Scientist: The antibody Fv covers a mostly helical patch of the Cro protein from Weiservirinae, where a short loop and its flanking helices display both hydrophobic and acidic side chains.

The target sequence is: MQNFKHELRWNPERVANLLQANGIRGRYELAKRLNLTKSTVYVTFSADWSGAATHNMIAALAAEFDVPIEYLVHVAEREAAA

The starting antibody is: VH: QVQLQESGPGLVKPSETLSLTCTVSGFSISNYNLHWVRQAPGKGLEWLGVILLNDYIFYNTPFTSRLTISVDTSKNQFSLKLSSVTAADTAVYYCARHDARDPEHWGQGTLVTVSS VL: EIVLTQSPDFQSVTPKEKVTITCRASQSVISNLHWYQQKPDQSPKLLIKHASTLESGIPSRFSGSGSGTDFTLTINSLEAEDAATYYCQQRFSAPITFGQGTKLEIK

Backbone model:
């Protein structure tokens, strides 16, 4: 089984700033704004906007809110299970 | 009504610092992405940088050592300083508000000439 | 850096004709590709956002299509006022980049 050493993670403070500026208060409102299921949003975002970033969600946020993807995510090493 | 207007000196001497201010009205700069773009005479558009939601700044790669973008939220202004200018920096400079949902707005542009 | 290459650089066209301008990105920008019109001594004007969405106040003869790396701006019945330079722009990845421009003349 392959294990990638790196992953993309959300920048939670930047995501929170972006969504607050756009009047979005939580993950449920984001799902409605993007016309996505709650589970699609909840799997990638914790309530504090942290989490592992998925390819489709990165693209969706970048397009919807007009920011470069480098604002939204950073490369991180996968942590050992805590 | 949303408006953006560039202001600053039209003539700058080589090796000095070009300073421009974009004064905005009709919106809060903290809620939008604000860009500087320039266009040398007879040439295409060149993106200089953006301040995103008064939070983070991206600069175009060739300008990272010479360009500073800053904000004064109390005056609803954002500014550009470009150091060590040469004749190659002669251009019309634009500020612009880009947004995914709201209409896009540009300033009228201001010509800056770098000459002795 | 994502390079945008437009084609053609220049085109002389007759009124009422259909005009097609292309923009090719060096890597995928998905649909984060925008089209601008610029007339002499004026600021650029946004025509199409997100590849295919017409900006408010822009005539319906303008349309955009494409995704990924290949994008097209179409003017379905050219009018004299459409003489201008047209630019594509991507805002998907920093640095934000423009194409080199396409100049349209009416003849």
């Amino acid at each position: 089984m392959q294990n990638f050493k790196h992953e993309l993670r959300w920048n939670p403070e930047r995501v929170a700033n972006l969504l607050q500026a756009n009047g979005i208060r939580g993950r449920y409102e984001l799902a409605k704004r993007l016309n996505l299921t709650k589970s699609t949003v909840y799997v990638t975002f914790s309530a504090d906007w942290s989490g592992a970033a998925t390819h489709n969600m990165i693209a969706a946020l970048a397009a919807e809110f007009d920011v470069p993807i480098e604002y939204l995510v950073h490369v991180a090493e996968r942590e050992a299970a805590a | 009504q949303v408006q953006l207007q560039e202001s600053g000196p039209g003539l700058v001497k080589p090796s000095e610092t070009l300073s421009l201010t974009c004064t905005v009205s009709g919106f809060s700069i903290s809620n939008y992405n604000l860009h500087w773009v320039r266009q040398a005479p007879g040439k295409g558009l060149e993106w200089l940088g953006v301040i995103l939601l008064n939070d983070y700044i991206f600069y175009n790669t060739p300008f990272t050592s010479r360009l500073t973008i800053s904000v004064d939220t109390s005056k609803n202004q954002f500014s550009l300083k470009l150091s060590s200018v040469t004749a190659a920096d002669t251009a019309v400079y634009y500020c612009a508000r880009h947004d995914a949902r709201d209409p896009e707005h540009w300033g009228q542009g201001t010509l800056v000439t770098v000459s002795s | 850096e994502i390079v945008l290459t437009q084609s053609p650089d220049f085109q002389s066209v007759t009124p009422k004709e259909k005009v097609t301008i292309t923009c090719r990105a060096s890597q995928s920008v998905i649909s984060n590709l925008h089209w601008y019109q610029q007339k002499p001594d004026q600021s650029p004007k946004l025509l199409i956002k997100h590849a295919s969405t017409l900006e408010s106040g822009i005539p319906s003869r303008f349309s955009g299509s494409g995704s990924g790396t290949d994008f097209t701006l179409t003017i379905n019945s050219l009018e004299a006022e459409d003489a201008a330079t047209y630019y594509c722009q991507q805002r998907f990845s920093a640095p934000i980049t423009f194409g080199q421009g396409t100049k349209l003349e009416i003849k």

H: and L: mark heavy and light chain residues, numbered sequentially along each chain, and target residues have no prefix. How are the swaps judged?

Colleague: Each effect reflects how a structure prediction model rates the interface, so structures and outcomes alike are computed rather than measured. Every trial is compared with the parent sequence, the best design up to that point.

Scientist: What does L:Ala94→Tyr do in CDR-L3?

Colleague: Predicted affinity falls sharply. The alanine rests against Pro68 while its backbone hydrogen-bonds to Glu70. With tyrosine, the antibody cannot be placed reliably on the target, perhaps because the ring is too bulky for this spot.

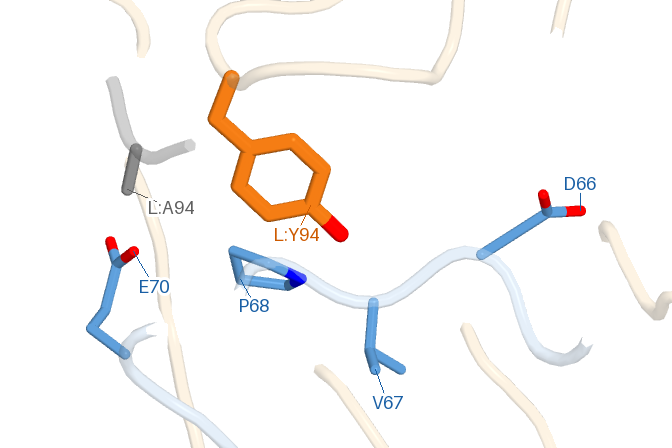
L:Ala94→Tyr near Pro68 and Glu70, with the old side chain gray, the new one orange and target residues blue. In every panel, a dashed line is a polar contact in that particular model; the description keeps to bonds found in a majority of the models.

Scientist: And H:Phe58→Val in CDR-H2?

Colleague: It is predicted to weaken binding greatly. The phenylalanine lies across Pro68, Glu70 and Tyr71. The variant has no dependable modelled complex, but valine is probably too short to cover that surface.

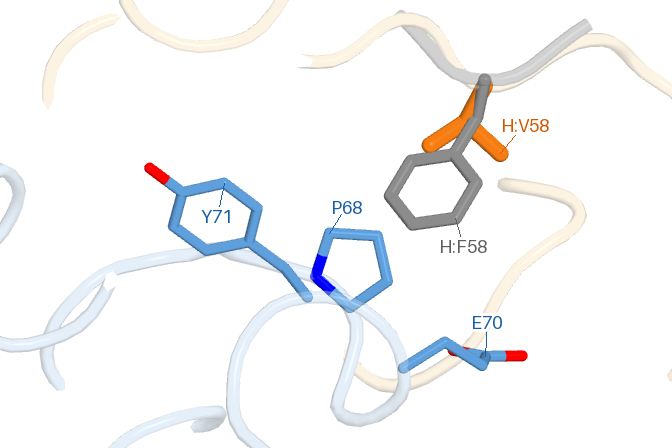
H:Phe58→Val beside Pro68, Glu70 and Tyr71.

Scientist: What about H:Leu52→Pro, in the same loop?

Colleague: That variant is predicted to bind far more weakly. Leucine sits against Val67, Pro68 and Tyr71, and with proline the binding arrangement becomes uncertain. Proline may both give up hydrophobic contact and distort the loop.

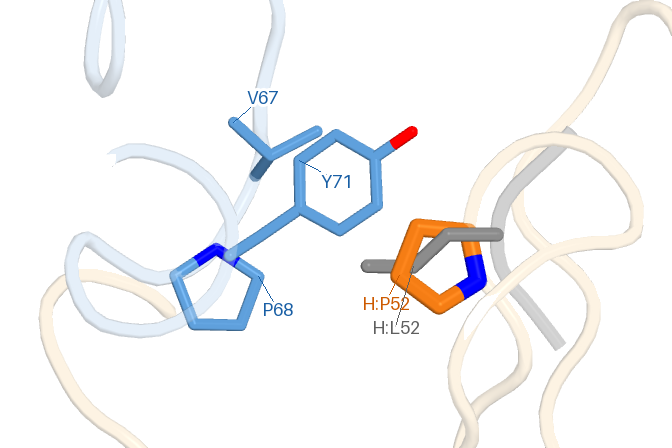
H:Leu52→Pro beside Val67, Pro68 and Tyr71.

Scientist: How does H:Asn31→Ser fare together with H:His98→Phe?

Colleague: Predicted affinity falls. Before and after, H:31 in CDR-H1 only grazes Ala21, and H:98 in CDR-H3 only grazes Asp66. H:Ala100 gains contact with Glu64, so the contacts do not explain the decline.

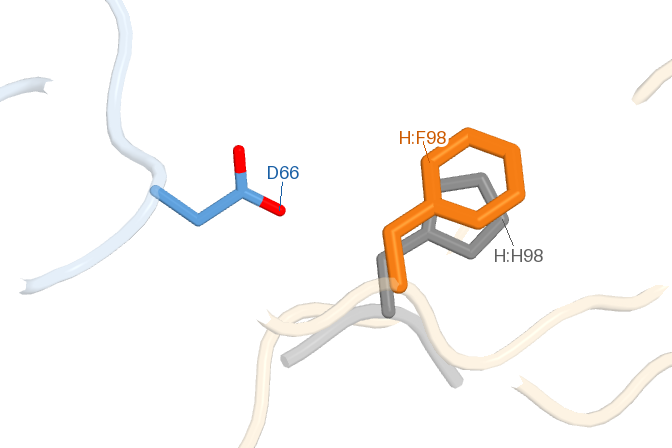
H:His98→Phe near Asp66.

Scientist: Suppose H:Phe58→Arg, H:Ala100→Tyr and L:Phe92→Val come together?

Colleague: They are predicted to weaken binding severely, and no trustworthy complex emerges. In the parent sequence, H:Phe58 covers the Pro68 patch, H:Ala100 meets Phe65 and Asp66, and L:Phe92 lies against Ile69, with a hydrogen bond between their backbones. Losing the rings or crowding CDR-H3 could each be responsible.

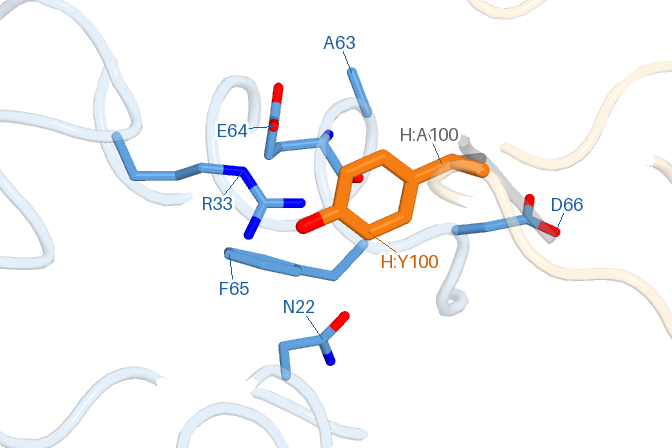
H:Ala100→Tyr near Glu64, Phe65 and Asp66, with the variant laid onto the earlier design's pose.

Scientist: What follows from H:Ala100→Ser, H:Arg101→Lys and L:Ala94→Leu?

Colleague: The design is predicted to bind more weakly. The serine and leucine keep the alanines' contacts, and the leucine adds packing against Glu70. The lysine leaves Arg33, where arginine packed despite their like charges, and merely brushes Ala21 and Asn22. Meanwhile H:Leu53 trades Ala21 for Asn17 and Tyr71, and H:Phe58 loses Pro68 and Glu70. That loss may matter, but it cannot be traced to one swap.

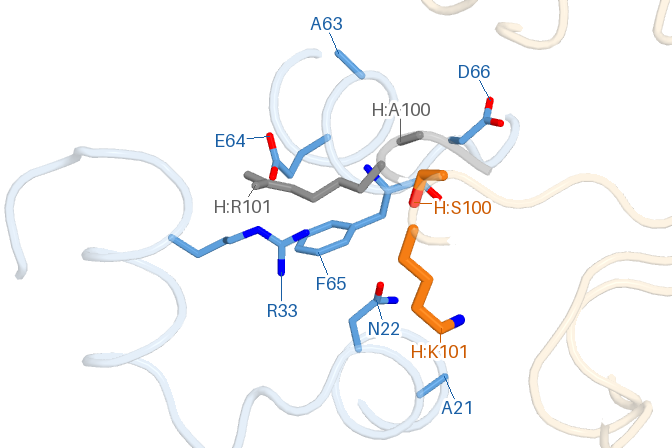
H:Ala100→Ser and H:Arg101→Lys with Ala21, Asn22, Arg33, Phe65 and Asp66.

Scientist: What does H:Asp99→Gly do in CDR-H3?

Colleague: Predicted affinity rises, and this becomes the parent sequence. Both residues make only marginal contact with Asp66. A plausible reason is that removing a negative charge near that target carboxylate relieves repulsion.

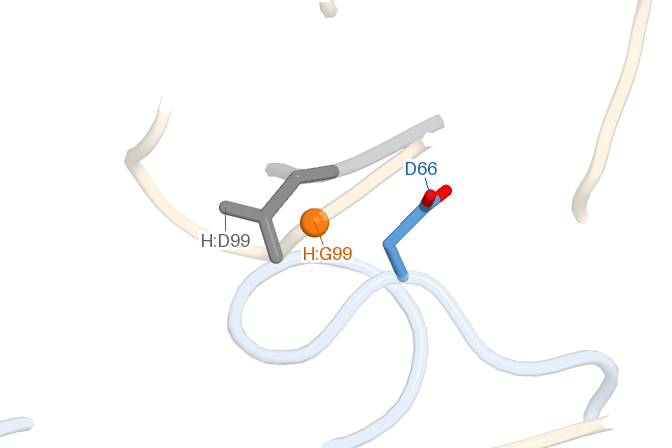
H:Asp99→Gly near Asp66.

Scientist: How about H:Asn33→Asp, H:Phe58→Leu and L:Asn32→Phe?

Colleague: Predicted affinity falls steeply, leaving no reliable picture of the complex. H:Asn33 in CDR-H1 hydrogen-bonds to the backbone of Asp66, and aspartate would bring a negative charge close to that acid. The trial also removes the H:Phe58 ring and adds bulk where L:Asn32 of CDR-L1 skims Ala62 and Ala63, so the cause is unresolved.

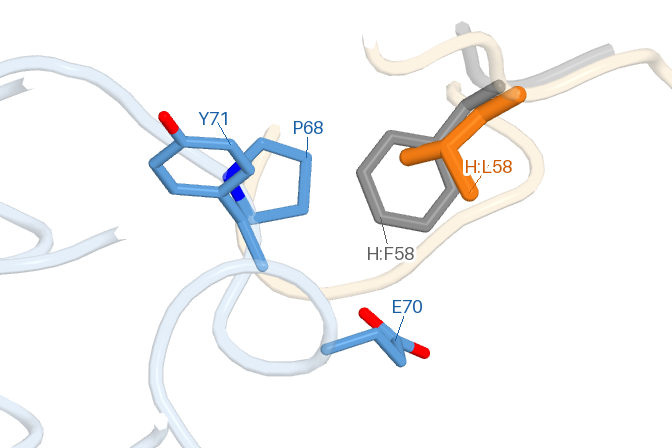
H:Phe58→Leu beside Pro68, Glu70 and Tyr71.

Scientist: And H:Tyr56→Leu with L:Asn32→Arg and L:Phe92→Tyr?

Colleague: This combination is predicted to bind much more weakly. The leucine in CDR-H2 retains contact with Arg14 and Tyr71. The arginine gains a salt bridge to Asp66, hydrogen bonds to the Ala62 and Val67 backbones, and contact with Ala63. L:Tyr92 holds on to Ile69 but loses the Ala59 contact that phenylalanine makes in this parent sequence. The contacts hardly account for so large a drop.

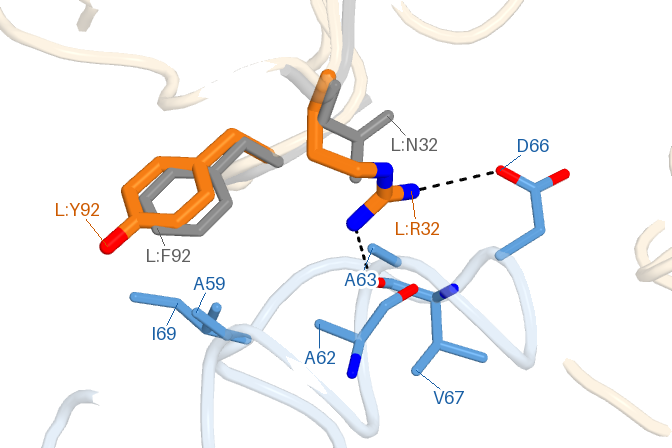
L:Phe92→Tyr and L:Asn32→Arg with Ala59, Ala62, Asp66 and Ile69.

Scientist: What happens with H:Asn33→Ser, H:Leu52→Arg and H:Arg101→Ser?

Colleague: There is a large fall in predicted affinity, and the antibody's placement is uncertain. The swaps put the hydrogen bond to Asp66 at risk, bring a charge to the hydrophobic Val67 and Pro68, and remove the salt bridge that H:Arg101 now makes with Glu64. Any of these could contribute.

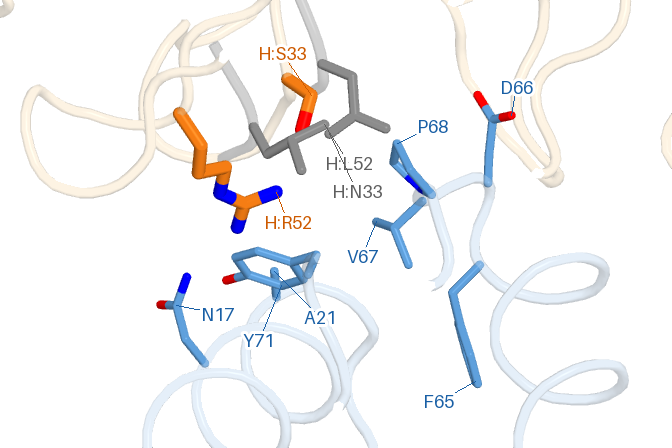
H:Leu52→Arg and H:Asn33→Ser near Asp66, Val67, Pro68 and Tyr71, with the variant laid onto the earlier design's pose.

Scientist: What about L:Phe92→Ile alone?

Colleague: It is predicted to weaken binding greatly. The backbone hydrogen bond with Ile69 survives, but the side chain moves from Ala59 and Ile69 to Ala62 and Ala63. H:Arg101 leaves Arg33 and its Glu64 salt bridge for Asn22. New links from H:Asp55 to Arg14 and from L:Asn32 to Ala63 apparently do not compensate. The phenyl ring may help seat the whole interface.

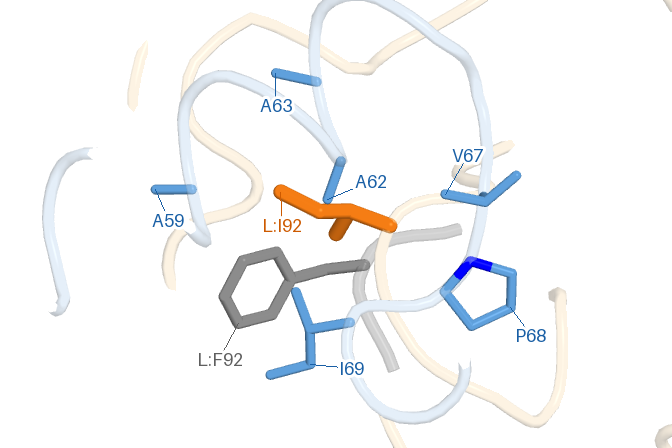
L:Phe92→Ile among Ala59, Ala62, Ala63 and Ile69.

Scientist: How do H:Tyr56→Leu and L:Asn32→Ser fare as a pair?

Colleague: Predicted affinity falls. Leucine again meets Arg14 and Tyr71, while serine loses the asparagine's faint contact with the target. Elsewhere, H:Leu53 gains Tyr71, but H:Phe58 loses Pro68 and Tyr71, and L:Ala94 loses Pro68. Poorer coverage of that proline is a possible cause.

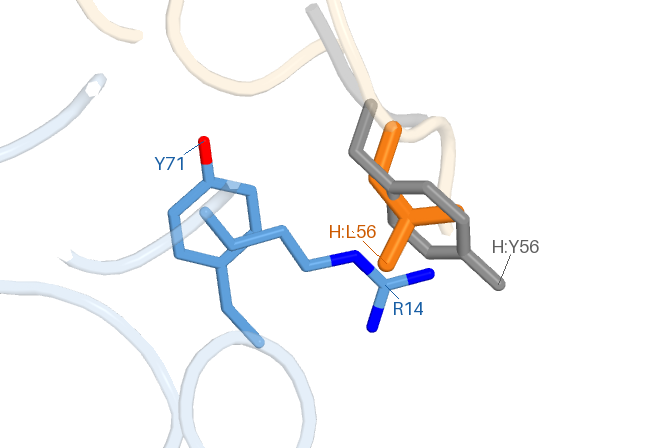
H:Tyr56→Leu beside Arg14 and Tyr71.

Scientist: And H:Tyr56→His with H:His98→Phe?

Colleague: The pair is predicted to strengthen binding, and both swaps enter the parent sequence. Histidine keeps a ring against Arg14 and Tyr71 and adds a hydrogen bond to Arg14. H:Phe98 still only grazes Asp66, while H:Ala100 gains packing there. The new hydrogen bond is a tempting explanation, since H:Phe98 also appears in an earlier unfavorable pair, but neither swap is tested alone.

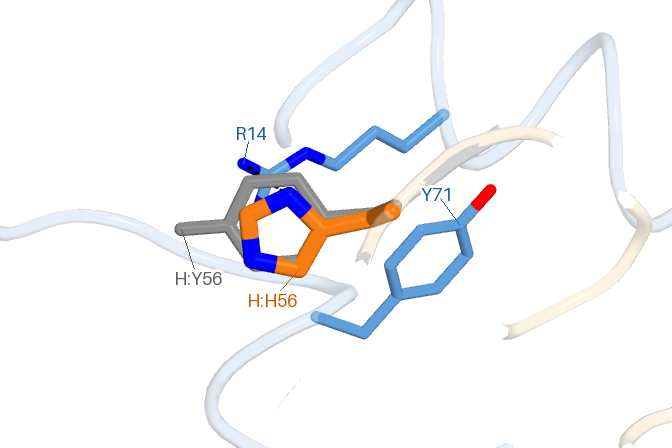
H:Tyr56→His beside Arg14 and Tyr71.

Scientist: What comes of H:Leu53→Arg, H:Asp55→Thr and L:Ala94→Val?

Colleague: The variant is predicted to bind far more weakly. Arginine keeps the leucine's contact with Ala21 but not Leu18. Threonine gives up the hydrogen bond to Tyr71, which H:Asn54 takes over. H:Leu52 also loses Pro68, and H:His56 loses Arg14. The valine preserves the alanine's contacts and adds packing against Glu70, so a disturbed CDR-H2 seems the likelier cause.

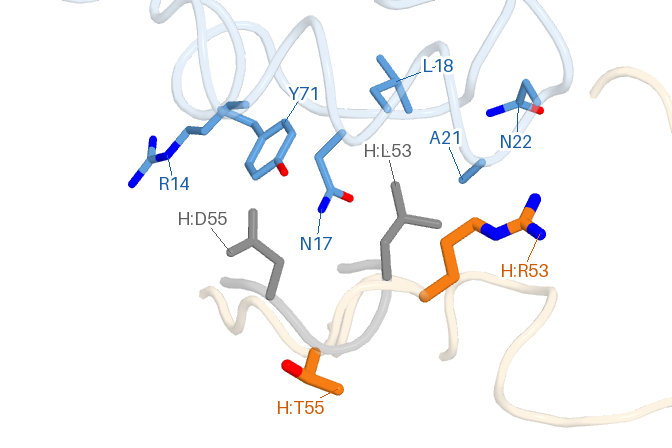
H:Leu53→Arg and H:Asp55→Thr with Arg14, Leu18, Ala21 and Tyr71.

Scientist: What about H:Asn54→Val, H:Gly99→Ser and L:Ile30→Ser?

Colleague: This design is predicted to bind more tightly, and all three swaps carry forward. The asparagine has no consistent target contact, whereas valine nestles against Asn17, Leu18 and Tyr71. H:Ser99 just brushes Asp66, and L:Ser30, like the isoleucine, skims Ala59. H:Ala100 gains Glu64, and H:Arg101 hydrogen-bonds to the Arg33 backbone. In exchange, H:Leu52 loses Pro68, H:Leu53 loses Leu18, and H:Asp55 loses its bond to Tyr71. The valine's hydrophobic packing may drive the gain, though the trial does not isolate it.

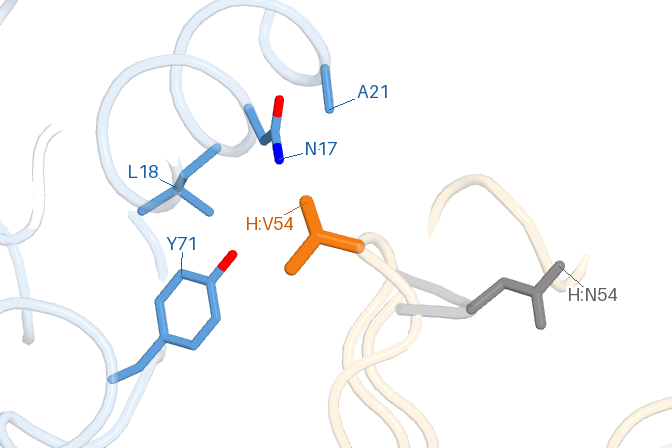
H:Asn54→Val near Asn17, Leu18 and Tyr71, with the old binder laid onto the new pose.

Scientist: How does H:Val54→Ile do alongside H:Phe58→Leu?

Colleague: Predicted affinity falls. Isoleucine keeps none of the valine's contacts, and leucine reaches Pro68 but not Glu70 or Tyr71. H:Leu53, H:Asp55 and H:Arg101 recover their earlier contacts with Leu18, Tyr71 and Arg33, respectively. Both new residues are hydrophobic, which suggests that shape matters too.

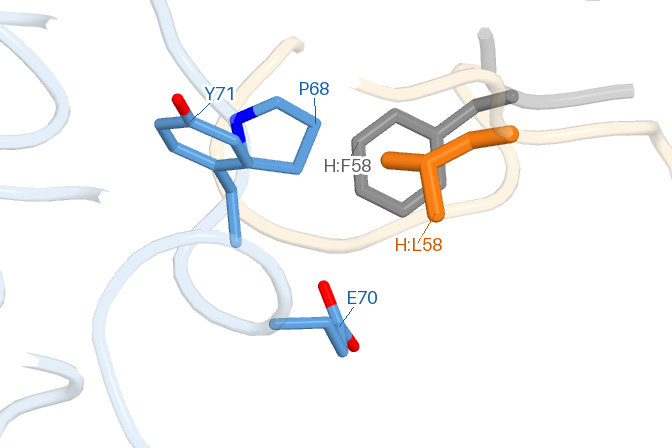
H:Phe58→Leu with Pro68, Glu70 and Tyr71.

Scientist: And H:Phe58→Trp?

Colleague: It is predicted to weaken binding. Tryptophan keeps Glu70 but loses Pro68 and Tyr71, and H:Val54 comes away from Asn17 and Tyr71. The same earlier contacts return as in the previous trial. The larger ring probably fits less well and shifts CDR-H2.

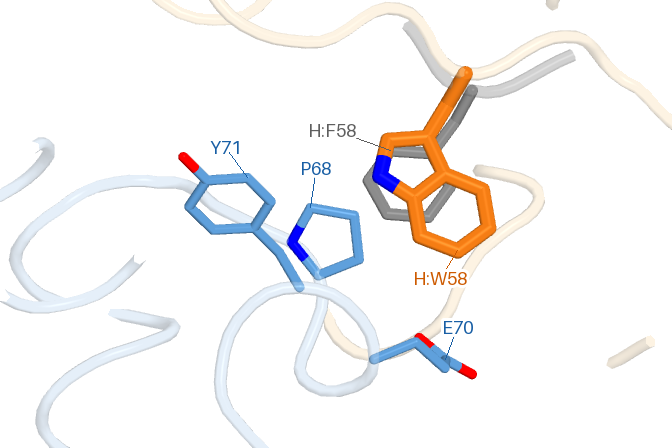
H:Phe58→Trp beside Pro68, Glu70 and Tyr71.

Scientist: Which design is best overall?

Colleague: The one carrying H:Asn54→Val, H:Tyr56→His, H:His98→Phe, H:Asp99→Ser (by way of glycine) and L:Ile30→Ser. It is predicted to bind far more tightly than the starting antibody, with a confidently modelled interface.

Its sequence is: VH: QVQLQESGPGLVKPSETLSLTCTVSGFSISNYNLHWVRQAPGKGLEWLGVILLVDHIFYNTPFTSRLTISVDTSKNQFSLKLSSVTAADTAVYYCARFSARDPEHWGQGTLVTVSS VL: EIVLTQSPDFQSVTPKEKVTITCRASQSVSSNLHWYQQKPDQSPKLLIKHASTLESGIPSRFSGSGSGTDFTLTINSLEAEDAATYYCQQRFSAPITFGQGTKLEIK

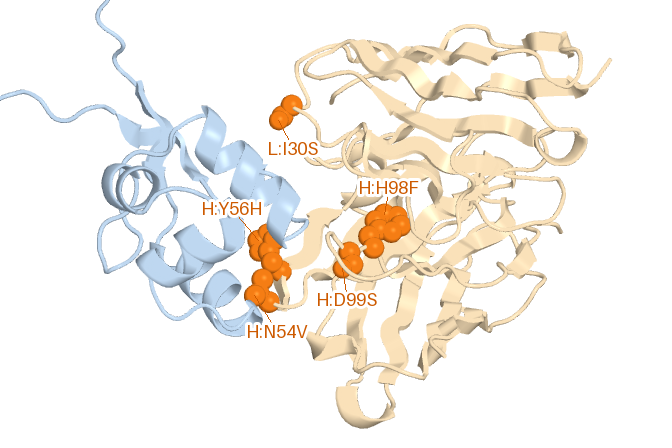
The whole final complex, with the target pale blue, the binder pale orange and side chains that differ from the start as orange spheres.

Scientist: So what does this target want from a binder?

Colleague: The predictions favor closely fitted hydrophobic side chains along the stretch from Val67 to Tyr71. Single swaps support leucine at H:52, phenylalanine at H:58 and L:92, and a small alanine at L:94. Valine at H:54 and histidine at H:56 also lie against Tyr71, though their support comes only from combined swaps.

The target's acidic residues have polar partners in the favored model. H:Asn33 bonds to the Asp66 backbone, L:Arg91 and H:Arg101 form salt bridges with Asp66 and Glu64, respectively, and L:Ser93 and the L:Ala94 backbone bond to Glu70. Near Asp66, a small neutral residue is preferred at H:99.

The predictions argue against aspartate at H:99, proline at H:52, a bulky ring at L:94, and replacing the phenylalanine at H:58 or L:92, even with another hydrophobic residue. They favor preserving the packing around Pro68, Ile69 and Tyr71 over trading it for extra polar contacts.